The target was the bacterial cold shock protein CspA: MAMGIVKWFNSSKGYGFIRPDDGSADVFVHISAVEKAGYATLEEGARVSYEIKAGRSGKTSAEDLRVG

The starting binder was an antibody Fv: VH: QVQLVQSGAEVKKPGASVKVSCKASGYTEDNHSDNWVRQAPGQGLEWMGWIAADFDATNYAQKVQGRVTMTADTSTSTAYMDLRSLRSDDTAVYYCARRIFTENGIMTIVWGQGTTVTVSS VL: DIVMTQTPLSLSVTPGQPASISCKSSQSLLASDGINYLYWYLQKPGQPPQLLIYKASNRASGVPDRFSGSGSGTDFTLKISRVEAEDVGIYYCMQMVRLPRTFGQGTKVEIK

Predicted starting complex, target first:
């Protein structure tokens, strides 16, 4: 489980980025993970927990999101 | 322009299963999700679920949870909806609808022509 | 699940006259980004649904400017300033603020 702050998210573009607390590279988050967590969008500056996973595209992304 | 073409009409008996295909052609955006929506005769629209195949993500409506599987074959640009243990109240037109996410932020959604599934004894 | 309630369920309109359809949701559709996740579709006879309005008030590509959407929170309205014969069909509102996505029961618009 990783922790971070939402850098930005755009529901019309369908993605955004999380800035990890540990200072590592920004983490891509897709709208599918956001919707599965029960949200339509993510607010800039929101604190989130997540897991980093690789999808079928080979691209890593934040999954299993929790805001708060 | 993206077009979605669905498989043909199906007639099934209660207890059987049906697998509806939805093939995308034309220009295809990298970032999309496919929704499945059905419409019983003379009734409104009912969302069944979506799949974002590039992210191994699905979500199914509670009413069909456990009976539905949504998959995709990226090599053929085809999405599938498999509905099992069919009942007479599953008789409907089944639509696939692709939500395409673009950098300009304009919402684009493309619908297939629909697939009639009739479940009768 | 968020229940979407449309009124009226049917209306018959003289060509060239305005029409108005209400959609009320059981919970707010306004998300933390200040956007209302409310959508309007038209299903013409014998066709799949087509998107008219996204995010409460934005017209989809190719939709004539006689269609407009308004509202916020739980109360939304679709207006057609001058109904034309090609506008006949069933209008649905839909929410995408949370899963499952849910539709109103539909409003049938006819020409009298």
């Amino acid at each position: 489980m990783a922790m971070g702050i939402v850098k930005w998210f755009n529901s019309s573009k369908g993605y955004g980025f999380i800035r990890p607390d540990d200072g590592s590279a920004d983490v891509f988050v897709h709208i599918s993970a956001v919707e599965k967590a029960g949200y339509a969008t993510l607010e800039e500056g929101a604190r989130v927990s997540y897991e980093i996973k690789a999808g079928r595209s080979g691209k890593t992304s934040a999954e299993d999101l929790r805001v708060g | 322009q993206v077009q979605l073409v669905q498989s043909g009409a199906e007639v099934k008996k209660p207890g059987a299963s049906v697998k509806v295909s939805c093939k995308a052609s034309g220009y295809t955006e990298d970032n999309h999700s496919d929704n499945w929506v059905r419409q019983a005769p003379g009734q409104g629209l009912e969302w069944m679920g979506w799949i974002a195949a590039d992210f191994d993500a699905t979500n199914y409506a509670q009413k069909v949870q456990g009976r539905v599987t949504m998959t995709a074959d990226t090599s053929t640009s085809t999405a599938y909806m498999d509905l099992r243990s069919l009942r007479s109240d599953d008789t409907a037109v089944y639509y696939c609808a692709r939500r395409i996410f673009t950098e300009n932020g304009i919402m684009t959604i493309v619908w297939g022509q629909g697939t009639t599934v009739t479940v009768s004894s | 699940d968020i229940v979407m309630t449309q009124t009226p369920l049917s209306l018959s309109v003289t060509p060239g006259q305005p029409a108005s359809i209400s959609c009320k949701s059981s919970q707010s559709l306004l998300a933390s980004d200040g956007i209302n996740y409310l959508y309007w579709y038209l299903q013409k006879p014998g066709q799949p649904p087509q998107l008219l309005i996204y995010k409460a008030s934005n017209r989809a590509s190719g939709v004539p400017d006689r269609f407009s959407g308004s509202g916020s929170g739980t109360d939304f309205t679709l207006k057609i300033s001058r109904v034309e014969a090609e506008d006949v069909g069933i209008y649905y509102c839909m929410q995408m603020v949370r899963l499952p996505r849910t539709f109103g029961q539909g409003t049938k618009v006819e020409i009298k």

The site comprised CspA's S11–Y15 segment, strand residues F28 and H30, a helix bearing S32, E35 and K36, and loops around A40 and R56. Binder residues are marked HC (heavy chain) or LC (light chain) and numbered sequentially along each chain; unmarked residues belong to the target. All structures and outcomes were predicted computationally, and none was tested by experiment. Each trial was compared with the template, the best design up to that point.

## Trial 1: HC F55

HC F55->E made the modelled interface deteriorate sharply. In CDR-H2, the phenylalanine had rested against F28 and H30. The variant could not be placed reliably on the target, probably because a carboxylate is a poor substitute for a ring on this aromatic patch.

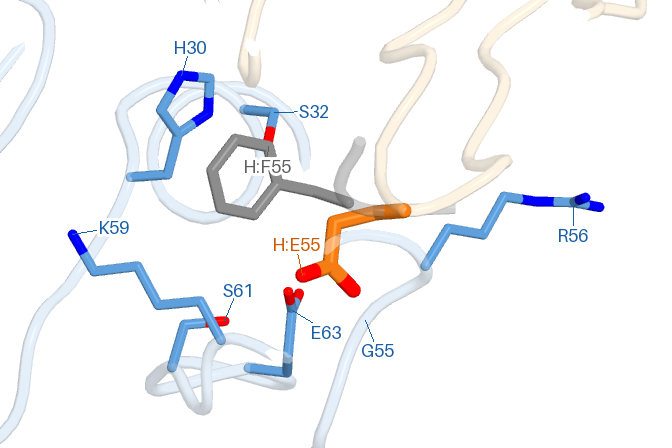
HC F55->E overlaid on the template's pose near H30, R56 and S61, with the old side chain gray, the new one orange and target residues blue. These views use one predicted model apiece and draw its polar contacts as dashes; the text goes by what most predictions agree on, which may be fewer bonds.

## Trial 2: HC W50 and LC D33

With HC W50->Q + LC D33->S, the modelled interface deteriorated. Glutamine preserved the CDR-H2 tryptophan's hydrogen bond to E35 but not its packing against S32 and K36, while serine in CDR-L1 gave up contact with T41. A backbone hydrogen bond between HC D54 and R56 also disappeared, and new light-chain contacts with A40, T41 and E43 did not compensate. Lost packing was a plausible cause, though neither replacement was tested alone.

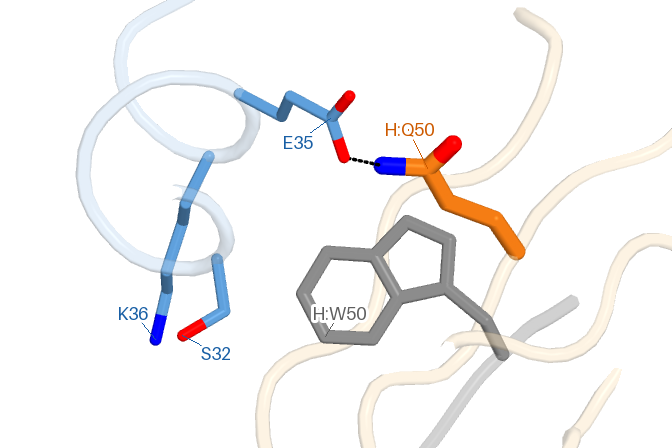
HC W50->Q beside S32, E35 and K36.

## Trial 3: HC A53

The replacement HC A53->P caused the modelled interface to deteriorate. Both residues only grazed R56, and HC F55 even gained contact with S61, so the contacts did not explain the result. Proline may have constrained the CDR-H2 backbone unfavorably.

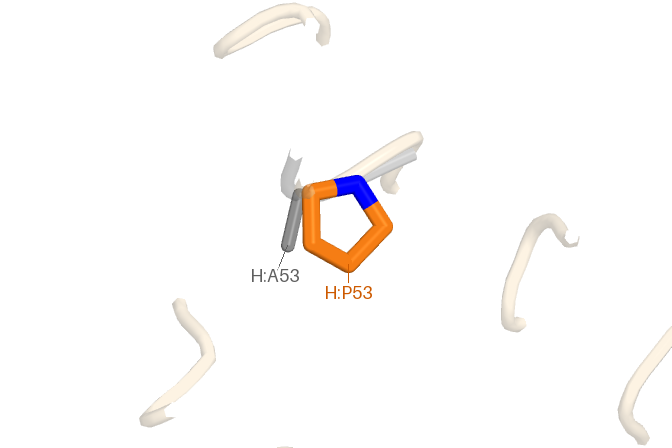
HC A53->P, with no target residue near enough to draw.

## Trial 4: HC A57

After HC A57->K, the modelled interface deteriorated severely. This CDR-H2 alanine had lightly brushed S32 and K36, and lysine left no dependable binding geometry. A long, positive side chain may have crowded the helix or repelled K36.

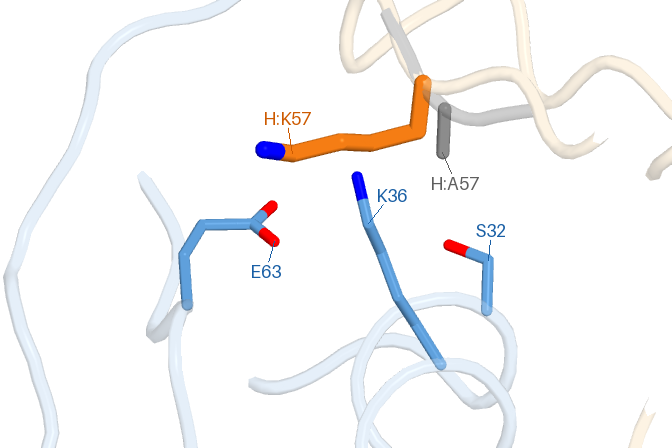
HC A57->K near S32, K36 and E63.

## Trial 5: HC F55

HC F55->Y led to a deterioration of the modelled interface. Tyrosine still lay against F28 and H30, and LC D33 gained a hydrogen bond to T41, so no lost contact accounted for it. Keeping a ring was less damaging than introducing glutamate, but the patch appeared to disfavor even an added hydroxyl.

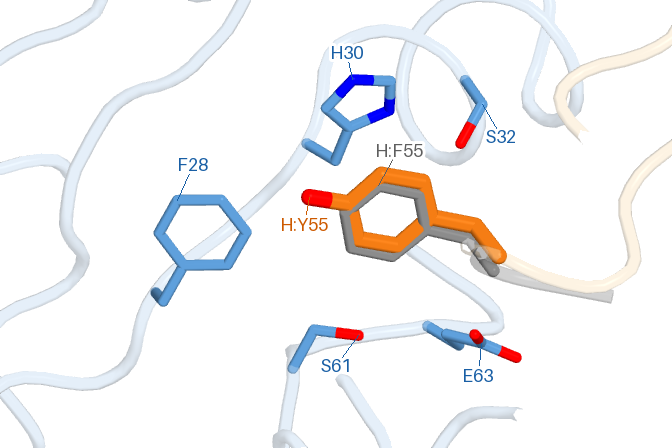
HC F55->Y beside F28, H30 and S61.

## Trial 6: HC D54 and HC T58

When HC D54->K + HC T58->Y were introduced, the modelled interface deteriorated greatly. In the template's CDR-H2, the aspartate had formed a backbone hydrogen bond with R56, and the threonine had just reached K36. The variant had no trustworthy placement. Positive charge near R56, added bulk near K36, or both could have been responsible.

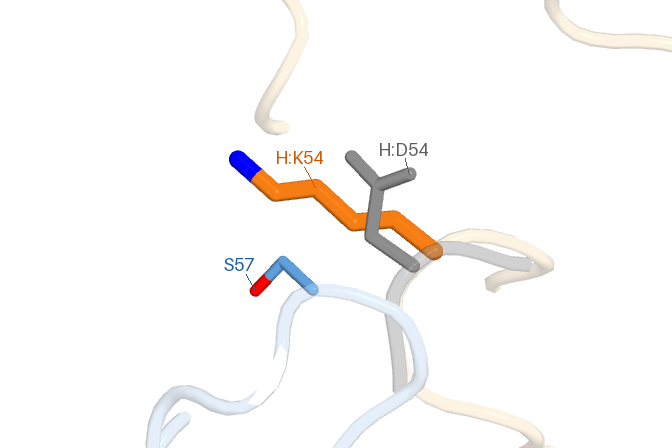
HC D54->K near the target's S57.

## Trial 7: HC T58

With HC T58->S, the modelled interface deteriorated. The marginal contact with K36 vanished, as did the backbone bond from HC D54 to R56. Threonine's branched side chain may have helped hold CDR-H2 in shape.

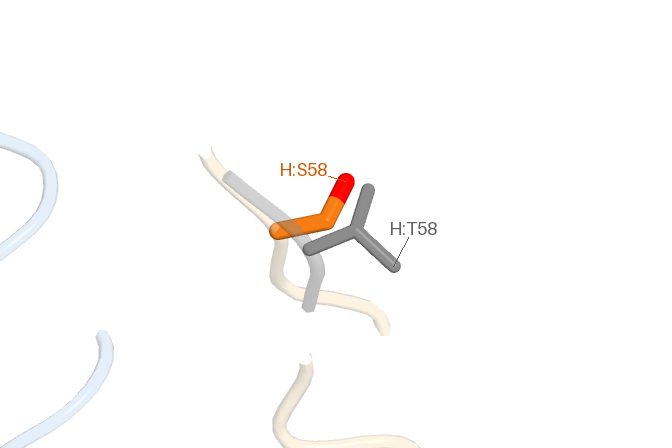
HC T58->S, with no target residue within drawing range.

## Trial 8: HC M107

HC M107->E improved the modelled interface and entered the template. The CDR-H3 methionine had made no lasting target contact, whereas glutamate hydrogen-bonded to S12. That serine also gained packing from HC F101 and a backbone hydrogen bond with HC T102, while LC D33 bonded to T41. An acceptor facing this polar loop probably helped settle CDR-H3 against it.

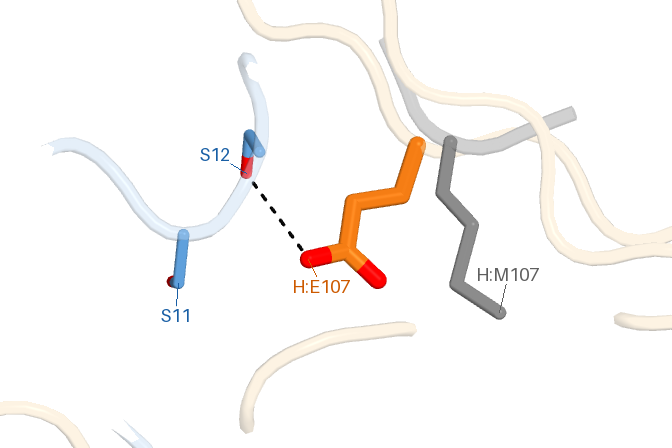
HC M107->E beside S11 and S12.

## Trial 9: HC T102

Following HC T102->D, the modelled interface deteriorated steeply. The threonine had bonded to S12 backbone to backbone, and the variant could not be positioned with confidence. Main-chain bonds still depend on side chains: aspartate may have altered the loop's shape or added too much negative charge near HC E103 and HC E107.

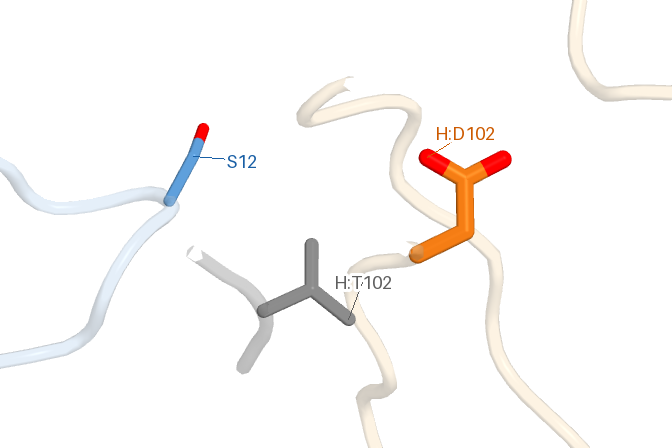
HC T102->D overlaid on the template's pose beside S12.

## Trial 10: LC R98

LC R98->W made the modelled interface deteriorate. The CDR-L3 arginine had only skimmed G38, whereas tryptophan packed against it, so the contacts offered no explanation. Perhaps a glycine provided too little surface to bury a large ring.

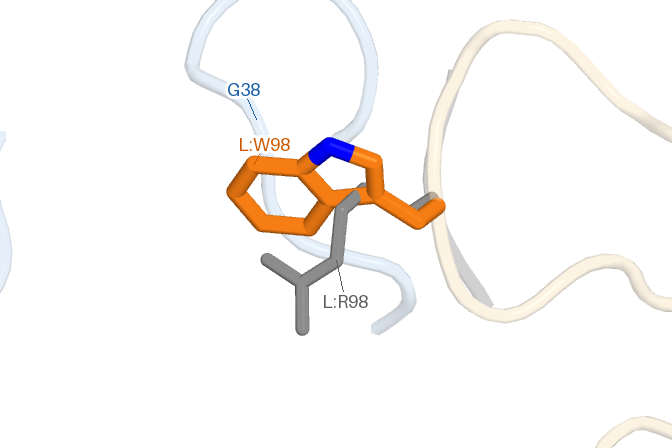
LC R98->W beside G38.

## Trial 11: HC D56 and LC Y37

The pair HC D56->S + LC Y37->G brought a deterioration in the modelled interface. In this template the CDR-H2 aspartate made only glancing contact with K36 and R56, and serine still grazed R56. Glycine in CDR-L1 removed the tyrosine's hydrogen bond to S11 and its packing against S11 and A40. HC F101, HC T102 and HC G105 also lost their hold on S12. These losses suggested that the tyrosine supported the neighboring interface, but the two replacements' effects could not be separated.

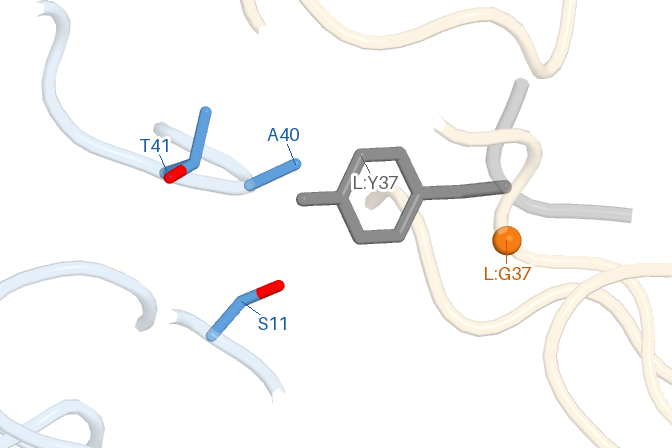
LC Y37->G near S11, A40 and T41.

## Trial 12: LC Y37 and LC M96

With LC Y37->W + LC M96->D, the modelled interface deteriorated drastically. The tyrosine had engaged S11 and A40, and the CDR-L3 methionine had lain at the edge of A40. No reliable complex emerged. The larger ring may have fitted poorly, or aspartate may have put charge in a sheltered position.

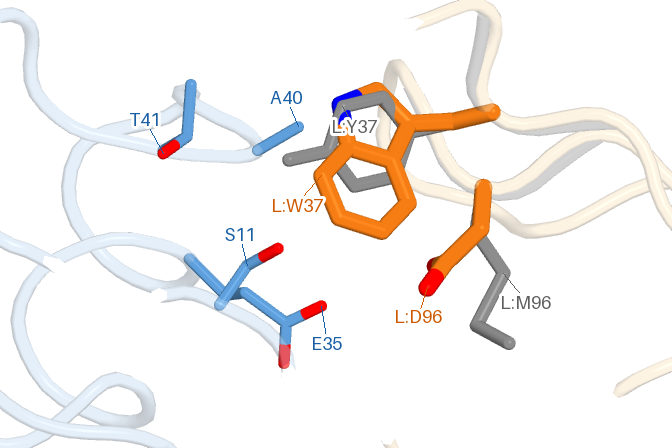
LC Y37->W + LC M96->D overlaid on the template's pose near S11, E35, A40 and T41.

## Trial 13: HC A57

After HC A57->S, the modelled interface improved, and the replacement was carried forward. Like alanine, serine made only slight contact with S32 and K36. The gains lay nearby: HC W50 packed against K36, as it had at the start, HC F55 reached S61, and the HC T58 backbone bonded to K36. LC D33 lost its hydrogen bond to T41. A small polar residue apparently helped seat CDR-H2 where lysine had been disruptive.

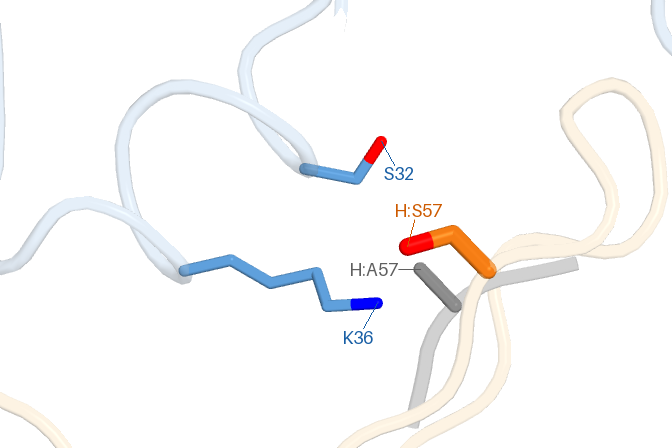
HC A57->S beside S32 and K36.

## Trial 14: HC N104

HC N104->S left the modelled interface essentially unchanged, and the template stayed as it was. Neither residue made persistent target contact, consistent with a CDR-H3 side chain that contributed little to recognition.

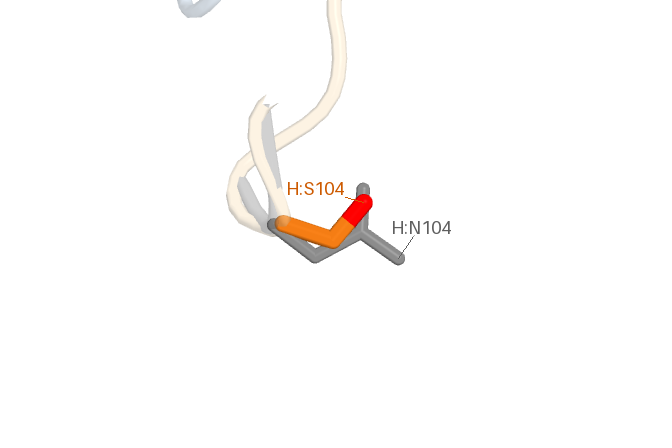
HC N104->S, with no target residue close enough to show.

## Trial 15: HC S33 and LC R101

Together, HC S33->Q + LC R101->F improved the modelled interface, and both were kept. In CDR-H1, serine had made no stable contact, whereas the longer glutamine hydrogen-bonded to S32 and E35. In CDR-L3, phenylalanine exchanged arginine's salt bridge with E35 for packing against it. The exchange may have been affordable because HC R99 still paired with E35, but neither replacement could be credited alone.

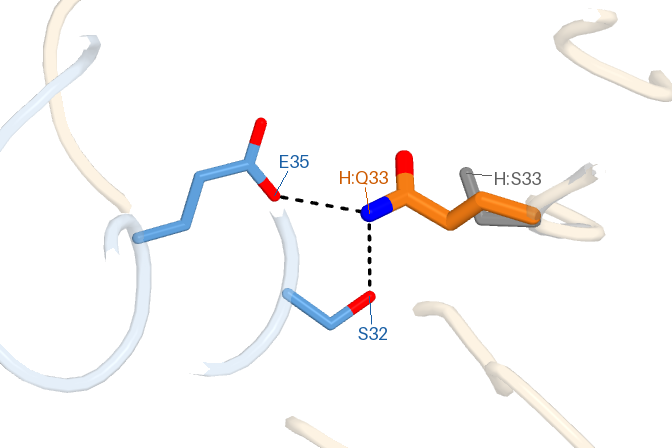
HC S33->Q beside S32 and E35.

## The resulting design

The best design carried HC S33->Q + HC A57->S + HC M107->E + LC R101->F. Its modelled interface was confidently predicted and greatly improved over the start.

Its sequence was: VH: QVQLVQSGAEVKKPGASVKVSCKASGYTEDNHQDNWVRQAPGQGLEWMGWIAADFDSTNYAQKVQGRVTMTADTSTSTAYMDLRSLRSDDTAVYYCARRIFTENGIETIVWGQGTTVTVSS VL: DIVMTQTPLSLSVTPGQPASISCKSSQSLLASDGINYLYWYLQKPGQPPQLLIYKASNRASGVPDRFSGSGSGTDFTLKISRVEAEDVGIYYCMQMVRLPFTFGQGTKVEIK

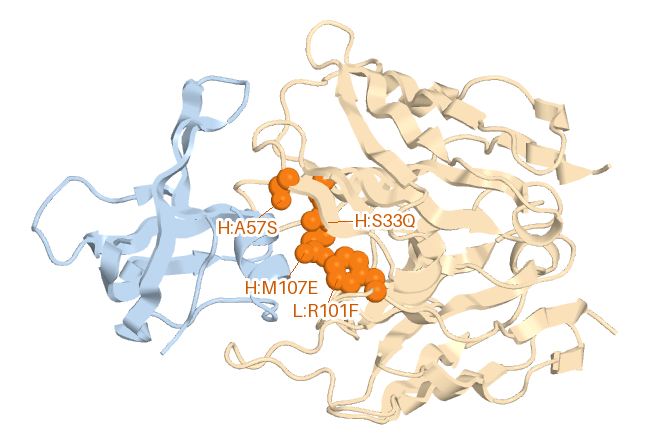
The whole final complex, with CspA pale blue, the binder pale orange and side chains differing from the start as orange spheres.

Along the target's S11–Y15 segment, the predictions favored hydrogen-bonding partners flanked by aromatic rings. Glutamate at HC 107 and the backbones of HC T102 and HC G105 met S12, HC E103 paired with K13, and HC F101 and LC Y37 supplied packing. Against F28 and H30, phenylalanine at HC 55 was preferred to either more polar alternative.

At the helix, the favored arrangement combined tryptophan at HC 50, a small polar serine at HC 57, threonine at HC 58 and arginine at HC 99, with HC Q33 and LC F101 supported only as a pair. The predictions argued against charge at HC 55, lysine at HC 57, aspartate at HC 102, proline at HC 53 and tryptophan at LC 98, and against every tested combination that replaced HC W50 or LC Y37. Overall, they favored preserving the aromatic packing while bringing polar side chains within reach of S12, S32, E35 and K36.